An arginine stands out at this site on the target, an mRNA interferase. It sits on a loop just ahead of a helix bearing isoleucine and leucine, and offers a binder both a charged tip and a long stem to lie against. The binder is a 68-residue minibinder with four helices.

Target sequence: MTYQWHVFLASLDPTKGSEQAGKRPVLVISRERINQLLPVVNVIPLTSRKSEKRIAYPNEVLLPAGTAGLRVDSIALCYQIRTLDTSRLEEQMGELTEPEVRQHIRQAIRFRSISSPV

Starting binder: MSLAELIVRLYLALRDGKISAREAAQQLSDFLGDDDDDDPEYWVIIGEELFANNRDKLRDFVDAYLRR

Predicted complex (target, then binder):
Amino acid sequence: MTYQWHVFLASLDPTKGSEQAGKRPVLVISRERINQLLPVVNVIPLTSRKSEKRIAYPNEVLLPAGTAGLRVDSIALCYQIRTLDTSRLEEQMGELTEPEVRQHIRQAIRFRSISSPV
Amino acid sequence: MSLAELIVRLYLALRDGKISAREAAQQLSDFLGDDDDDDPEYWVIIGEELFANNRDKLRDFVDAYLRR
């Protein structure tokens, strides 16, 4: 199974808030050679775009509904890179295939040198 | 040297305080340096997250590798 550039539903918060402990879409960004060797992947979480006024900052990328199987317009939070056990990846939703979007994700990740909000 | 052996060496150096997570990520990026172009800082950022936050999983991998 190939993980890189695929969106999965994943369990990100295993403890508190059982109604929030549900699954969230994540995009796998780690190298496939690492994904196949170690039992972990690096991901960035996606959140729904709740308003058309929500602006994607330079460390975020807007992903329209339909991208990679996403059901709603979403925002990739590229400053929130996480490492997850591969077993936390559940349903595979689809692949982010467009090269320009992949490049935008890489650029947003590199922008991380700006301090993150708390 | 294989990728697995590199990961083992980097984890041990990180555990022993000889290198930082960022230094481990840089060495991993240099080894994998497949191309991609002009984006080496991207892979260092991703590798740093791996080494900074996954001591238990890396330890389990290293323990299994050294037992072979």

All structures and outcomes here are computed, not measured. Each round edits the incumbent, the best binder so far, and "position" always refers to the binder.

Round 1 makes Y to F at position 42, in helix 3, and K to A at position 57, in helix 4. Summary for the pair: a predicted improvement. F42 gives up the tyrosine's hydrogen bond to the backbone of target I29 but stays against target R106 and I109. A57 loses the salt bridge to target D85 and most of the contact with target V40, while binder E41 now meets target R110. Those polar bonds may not repay the cost of shedding water, though neither edit is tested alone. Both carry forward.

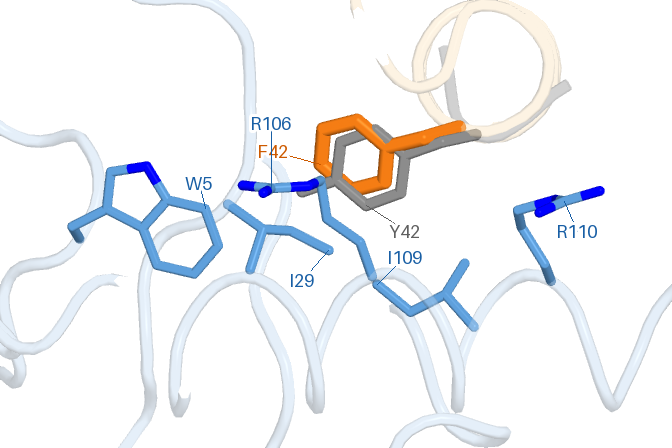
Y to F at position 42 near target I29, R106 and I109, with the old side chain gray, the new one orange and target residues blue. These views use one predicted model apiece and draw its polar contacts as dashes; the text follows the consensus of the predictions, so the two can differ.

Round 2 makes D to W at loop position 34 and L to S at position 50, in helix 3. This variant is predicted to be far less able to bind, and is dropped. W34 only grazes target R31, where the aspartate forms a salt bridge. S50 trades leucine's contact with target L38 for a hydrogen bond to target N42, which seems poor compensation for losing both a charge pair and hydrophobic cover.

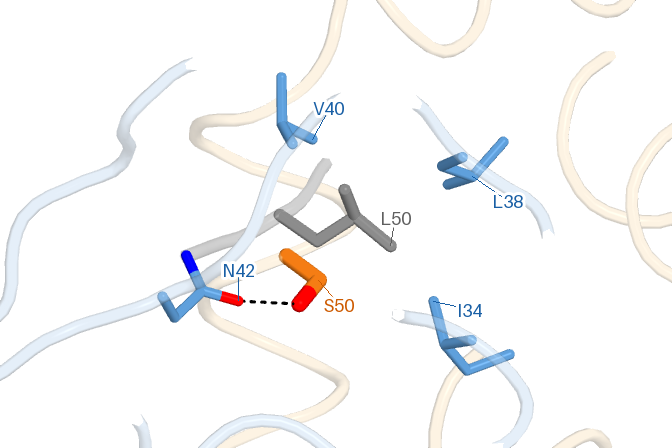
L to S at position 50, with target I34, L38, V40 and N42.

Round 3 makes D to Y at position 34 and F to W at position 42. Relative to the incumbent, the edits weaken the modelled association and are not kept. Y34 also gives up the salt bridge to target R31. W42 retains target R106 and I109 and reaches target W5 and I29 as well. Either the wider contact fails to offset the lost charge, or the larger ring fits less comfortably.

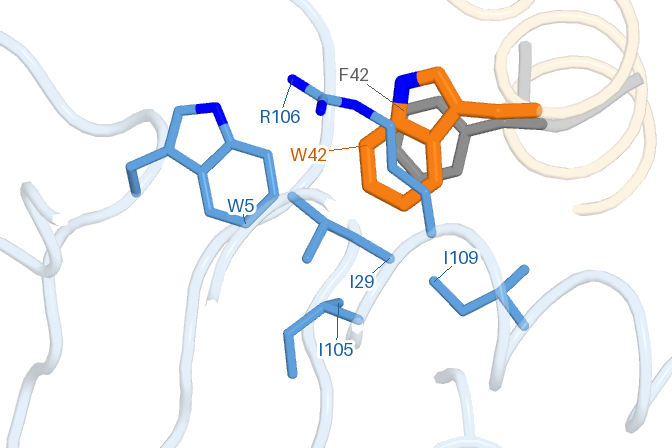
F to W at position 42, with target W5, I29, R106 and I109.

Round 4 makes A to F at position 4, in helix 1, and F to Q at position 42. Summary: a large predicted setback, so the incumbent stands. F4 rests more fully on target L37 than alanine does, while Q42 keeps target R106 but loses target I109. Replacing a ring with a polar amide beside that isoleucine is a plausible cost, although the bulk at position 4 may contribute.

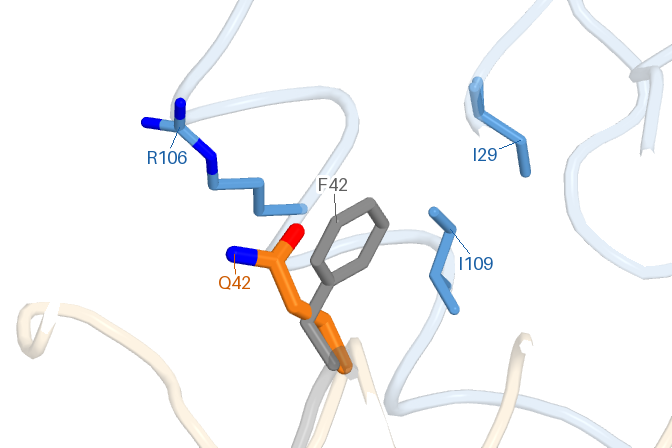
F to Q at position 42, with target I29, R106 and I109.

Round 5 makes D to Q at loop position 39 and E to D at position 41, in helix 3. The variant is expected to bind less well and is set aside. D39 forms a salt bridge with target R110, whereas neutral Q39 lies against target R106. D41 keeps the glutamate's contact with target R110 and takes over the bridge. The charge pair is perhaps better made from the loop.

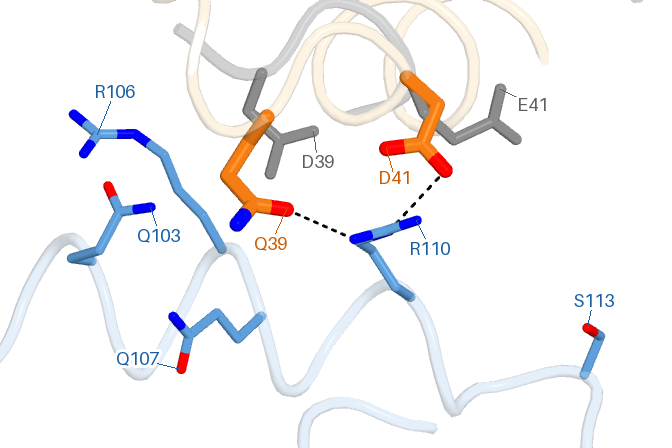
D to Q at position 39 and E to D at position 41, with target R106 and R110.

Round 6 makes L to W at position 14, in helix 1, and W to Y at position 43, in helix 3. Compared with the incumbent, predicted association weakens, and neither edit stays. Position 14 has no lasting target contact before or after. Y43 lies along target R31, as tryptophan does, and adds a hydrogen bond to target Q4. The contacts do not explain the decline.

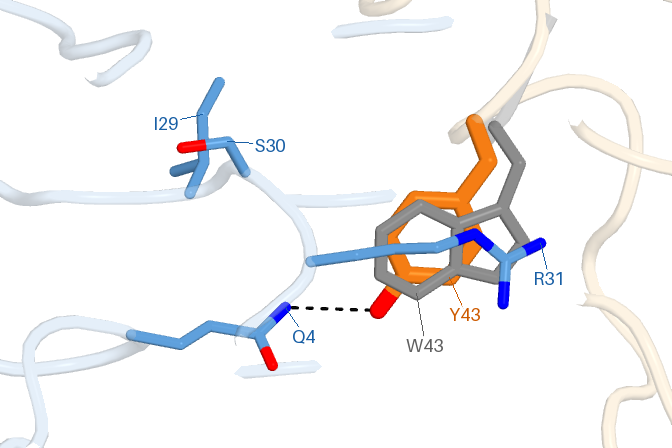
W to Y at position 43, with target Q4 and R31.

Round 7 makes F to Y at position 42 and W to Y at position 43. Summary for the two tyrosines: a predicted setback, not retained. Y42 recovers its hydrogen bond to the backbone of target I29, and Y43 stays on target R31. As in round 1, the hydroxyl at position 42 brings no evident benefit, though the smaller ring at position 43 could account for the loss.

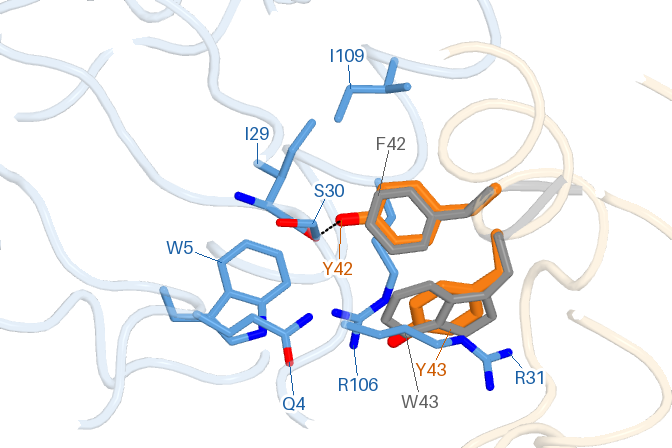
F to Y at position 42 and W to Y at position 43, with target I29, R31, R106 and I109.

Round 8 makes S to T at position 29, in helix 2, and I to L at position 46, in helix 3. The variant is predicted to be better able to bind and becomes the incumbent. Position 29 only brushes target R31 either way. L46 keeps target I29 and N42, exchanges target S30 for I81, and hydrogen bonds through its backbone to target N42. Binder I7 gains target L38, while binder E49 leaves target I81. Leucine branches farther from the backbone and may fit this hydrophobic patch better, but a contribution from threonine cannot be excluded.

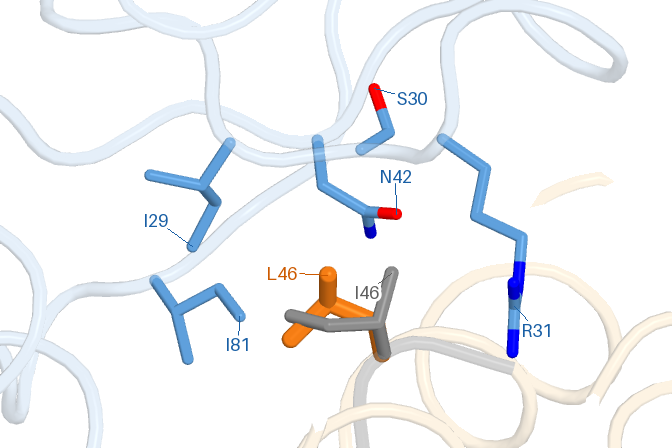
I to L at position 46, with target I29, S30, N42 and I81.

Round 9 makes W to Y at position 43 and N to E at position 53, at the end of helix 3. Relative to the new incumbent, the pair weakens the computed association and is discarded. Neither residue at position 53 holds a target contact. Y43 keeps target R31 and bonds to target Q4, but binder L46 loses its backbone bond to target N42, which may reflect a shift in how the helix sits.

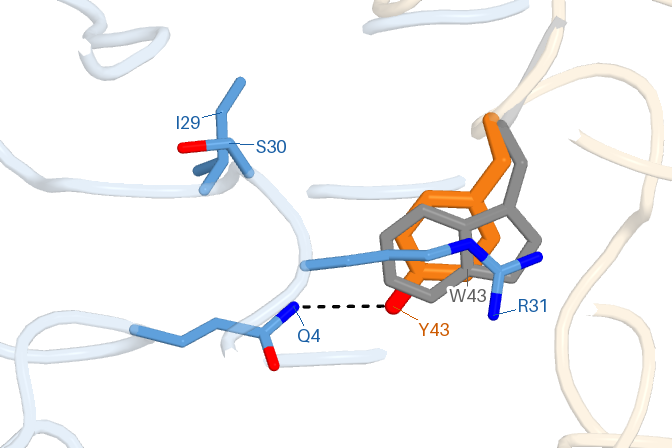
W to Y at position 43, beside target Q4, I29, S30 and R31.

Round 10 makes D to P at position 34 and W to Y at position 43. Summary: a roughly neutral change in the prediction, so the incumbent stays. D34 has no stable target contact in this incumbent, and P34 just skims target R31. Y43 again bonds to target Q4. Binder D35 and D37 gain salt bridges to target R31 and R106 respectively, so a rearranged loop may be offsetting a cost of the tyrosine.

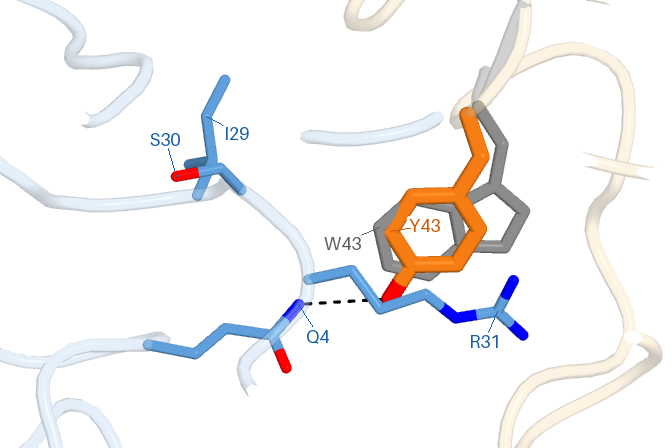
W to Y at position 43, near target Q4, S30 and R31.

Round 11 makes W to Y at position 43 and L to I at position 46. The variant is expected to be less able to bind and is dropped. Y43 makes its bond to target Q4. I46 returns to target S30, giving up target I81 and the backbone bond to target N42. This agrees with a preference for leucine, though the tyrosine confounds the comparison.

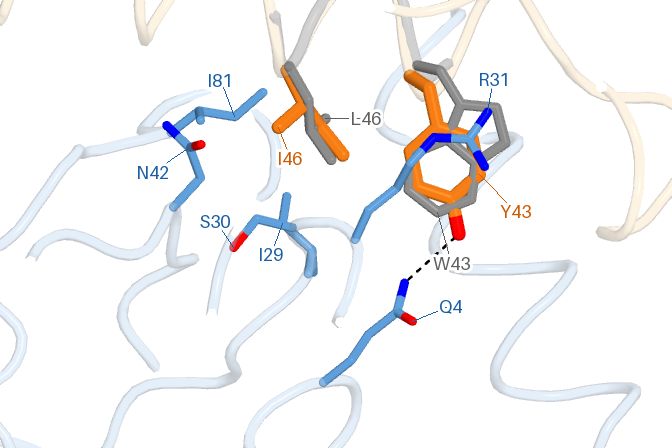
L to I at position 46 and W to Y at position 43, with target Q4, R31, N42 and I81.

Round 12 makes D to W at loop position 38 and W to Q at position 43. Against the incumbent, modelled association weakens, and both edits are left behind. Position 38 does not settle on the target in either form. Q43 still touches target R31, but binder L46 loses its bond to target N42. A flexible amide probably covers the arginine less well than a broad indole ring.

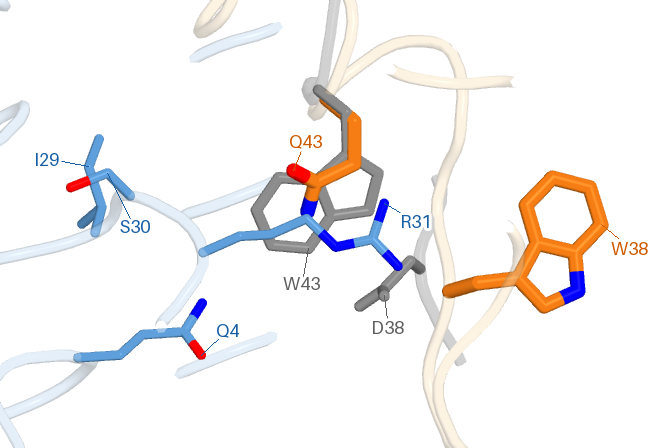
W to Q at position 43 and D to W at position 38, with target Q4 and R31.

Round 13 makes L to K at position 28, in helix 2, and F to H at position 61, in helix 4. Summary for these edits: a large predicted setback, and neither is kept. K28 still meets target I34, and H61 still meets target L37 and L38, although binder I7 loses target L38. The likely problem is chemistry, since charged and polar groups now face hydrocarbon side chains that cannot hydrogen bond with them.

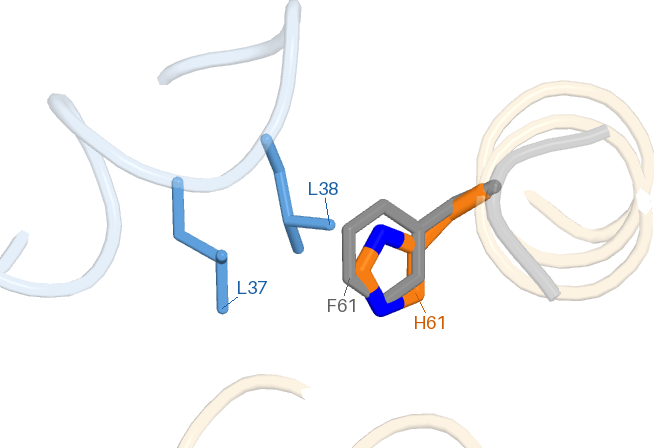
F to H at position 61, with target L37 and L38.

Round 14 makes L to Y at position 28 and W to D at position 43. The variant is predicted to bind far less well and is rejected. Y28 remains on target I34, and D43 replaces the ring contact on target R31 with a salt bridge. Binder L32 loses target I34, binder F42 loses target I29, and binder I7 moves from target L38 to I34. Charge pairing apparently cannot make up for the disturbed packing.

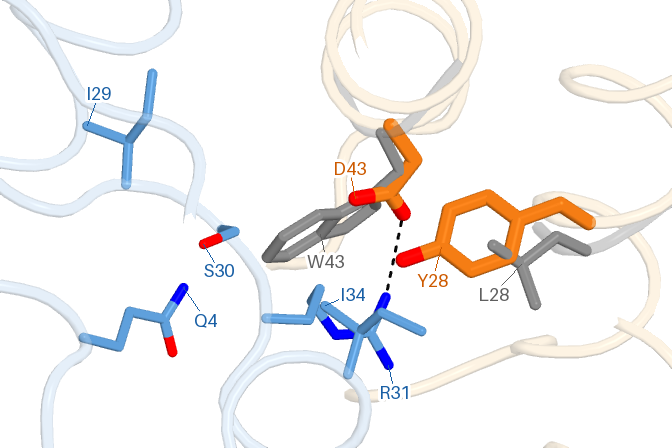
W to D at position 43 and L to Y at position 28, with target I29, R31 and I34.

Round 15 makes I to R at position 45, in helix 3, and F to L at position 61. Relative to the incumbent, the edits greatly weaken predicted association and are dropped. R45 leaves target I109 for I81, bringing positive charge toward an arginine-rich target helix. L61 keeps target L37 and L38 with a smaller side chain. Binder I7 and F42 lose target L38 and I29 respectively, suggesting that the disruption spreads.

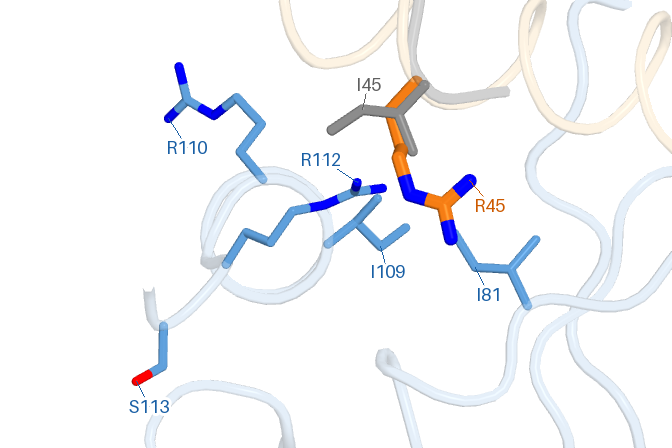
I to R at position 45, with target I81, I109, R110 and R112.

Round 16 makes I to F at position 45 and N to T at loop position 54. Summary: a large computed setback that leaves the incumbent in place. F45 keeps target I109 and adds target I81, but binder L46 loses its bond to target N42. T54 touches target T83 without the asparagine's hydrogen bond. The ring may crowd the interface, or threonine may be too short to make that bond.

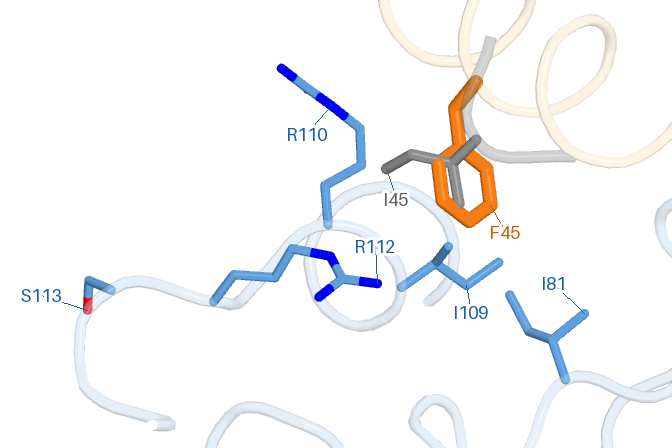
I to F at position 45, with target I81 and I109.

Round 17 makes L to Y at position 46 and E to F at position 49, both in helix 3. The variant is expected to be less able to bind and is not adopted. Y46 turns from target I29 and I81 toward target S30 and R31, losing the backbone bond to target N42. F49 keeps target R82 and adds target N42 and I81. Binder A4, I7 and L32 lose hydrophobic contacts, as if the rings lever the binder out of place.

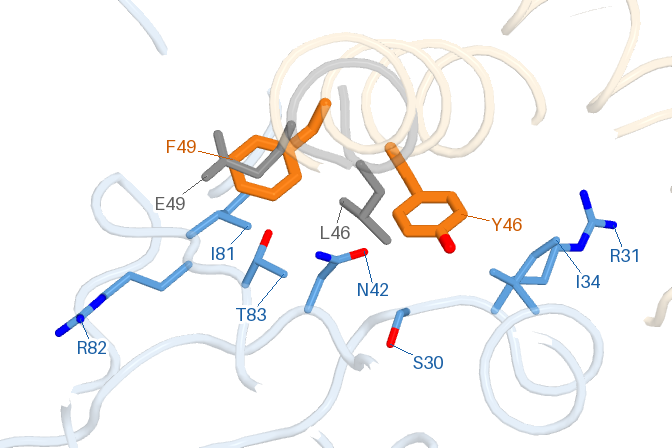
L to Y at position 46 and E to F at position 49, with target R31, N42, I81 and R82.

Round 18 makes L to V at position 3, in helix 1, and D to E at loop position 37. Predicted association is about the same as for the incumbent, which is retained. V3 keeps target L37 but no longer reaches target R33 or I34. The longer E37 turns a glancing contact with target R106 into a salt bridge. The loss and gain may cancel, or both may matter little.

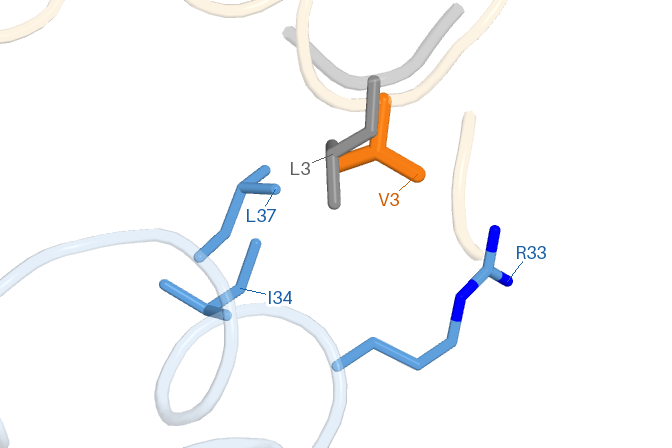
L to V at position 3, with target R33, I34 and L37.

The best design overall comes from round 8 and is predicted to bind far better than the start, with a confidently modelled interface. It carries S to T at position 29, Y to F at position 42, I to L at position 46 and K to A at position 57.

Final binder: MSLAELIVRLYLALRDGKISAREAAQQLTDFLGDDDDDDPEFWVILGEELFANNRDALRDFVDAYLRR

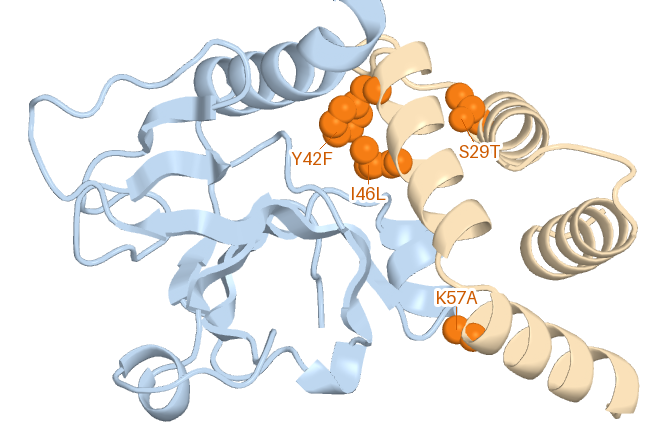
The final complex, with the target pale blue, the binder pale orange and side chains that differ from the start as orange spheres.

Because the edits come in pairs, preferences at single positions are inferences. The predictions favor a hydrophobic face on binder helix 3: F42 against target I29, R106 and I109, W43 along target R31, I45 on target I109, L46 among target I29, N42 and I81, and L50 on target L38. Beside it, they favor nonpolar binder L28 and F61 over target I34, L37 and L38. At the edges they favor an acid at position 39 for target R110 and an asparagine at position 54 for target T83. They disfavor polar or charged replacements in the hydrophobic patch, aromatic bulk at positions 45 and 46, and giving up a well-fitted nonpolar side chain merely to add a hydrogen bond or salt bridge.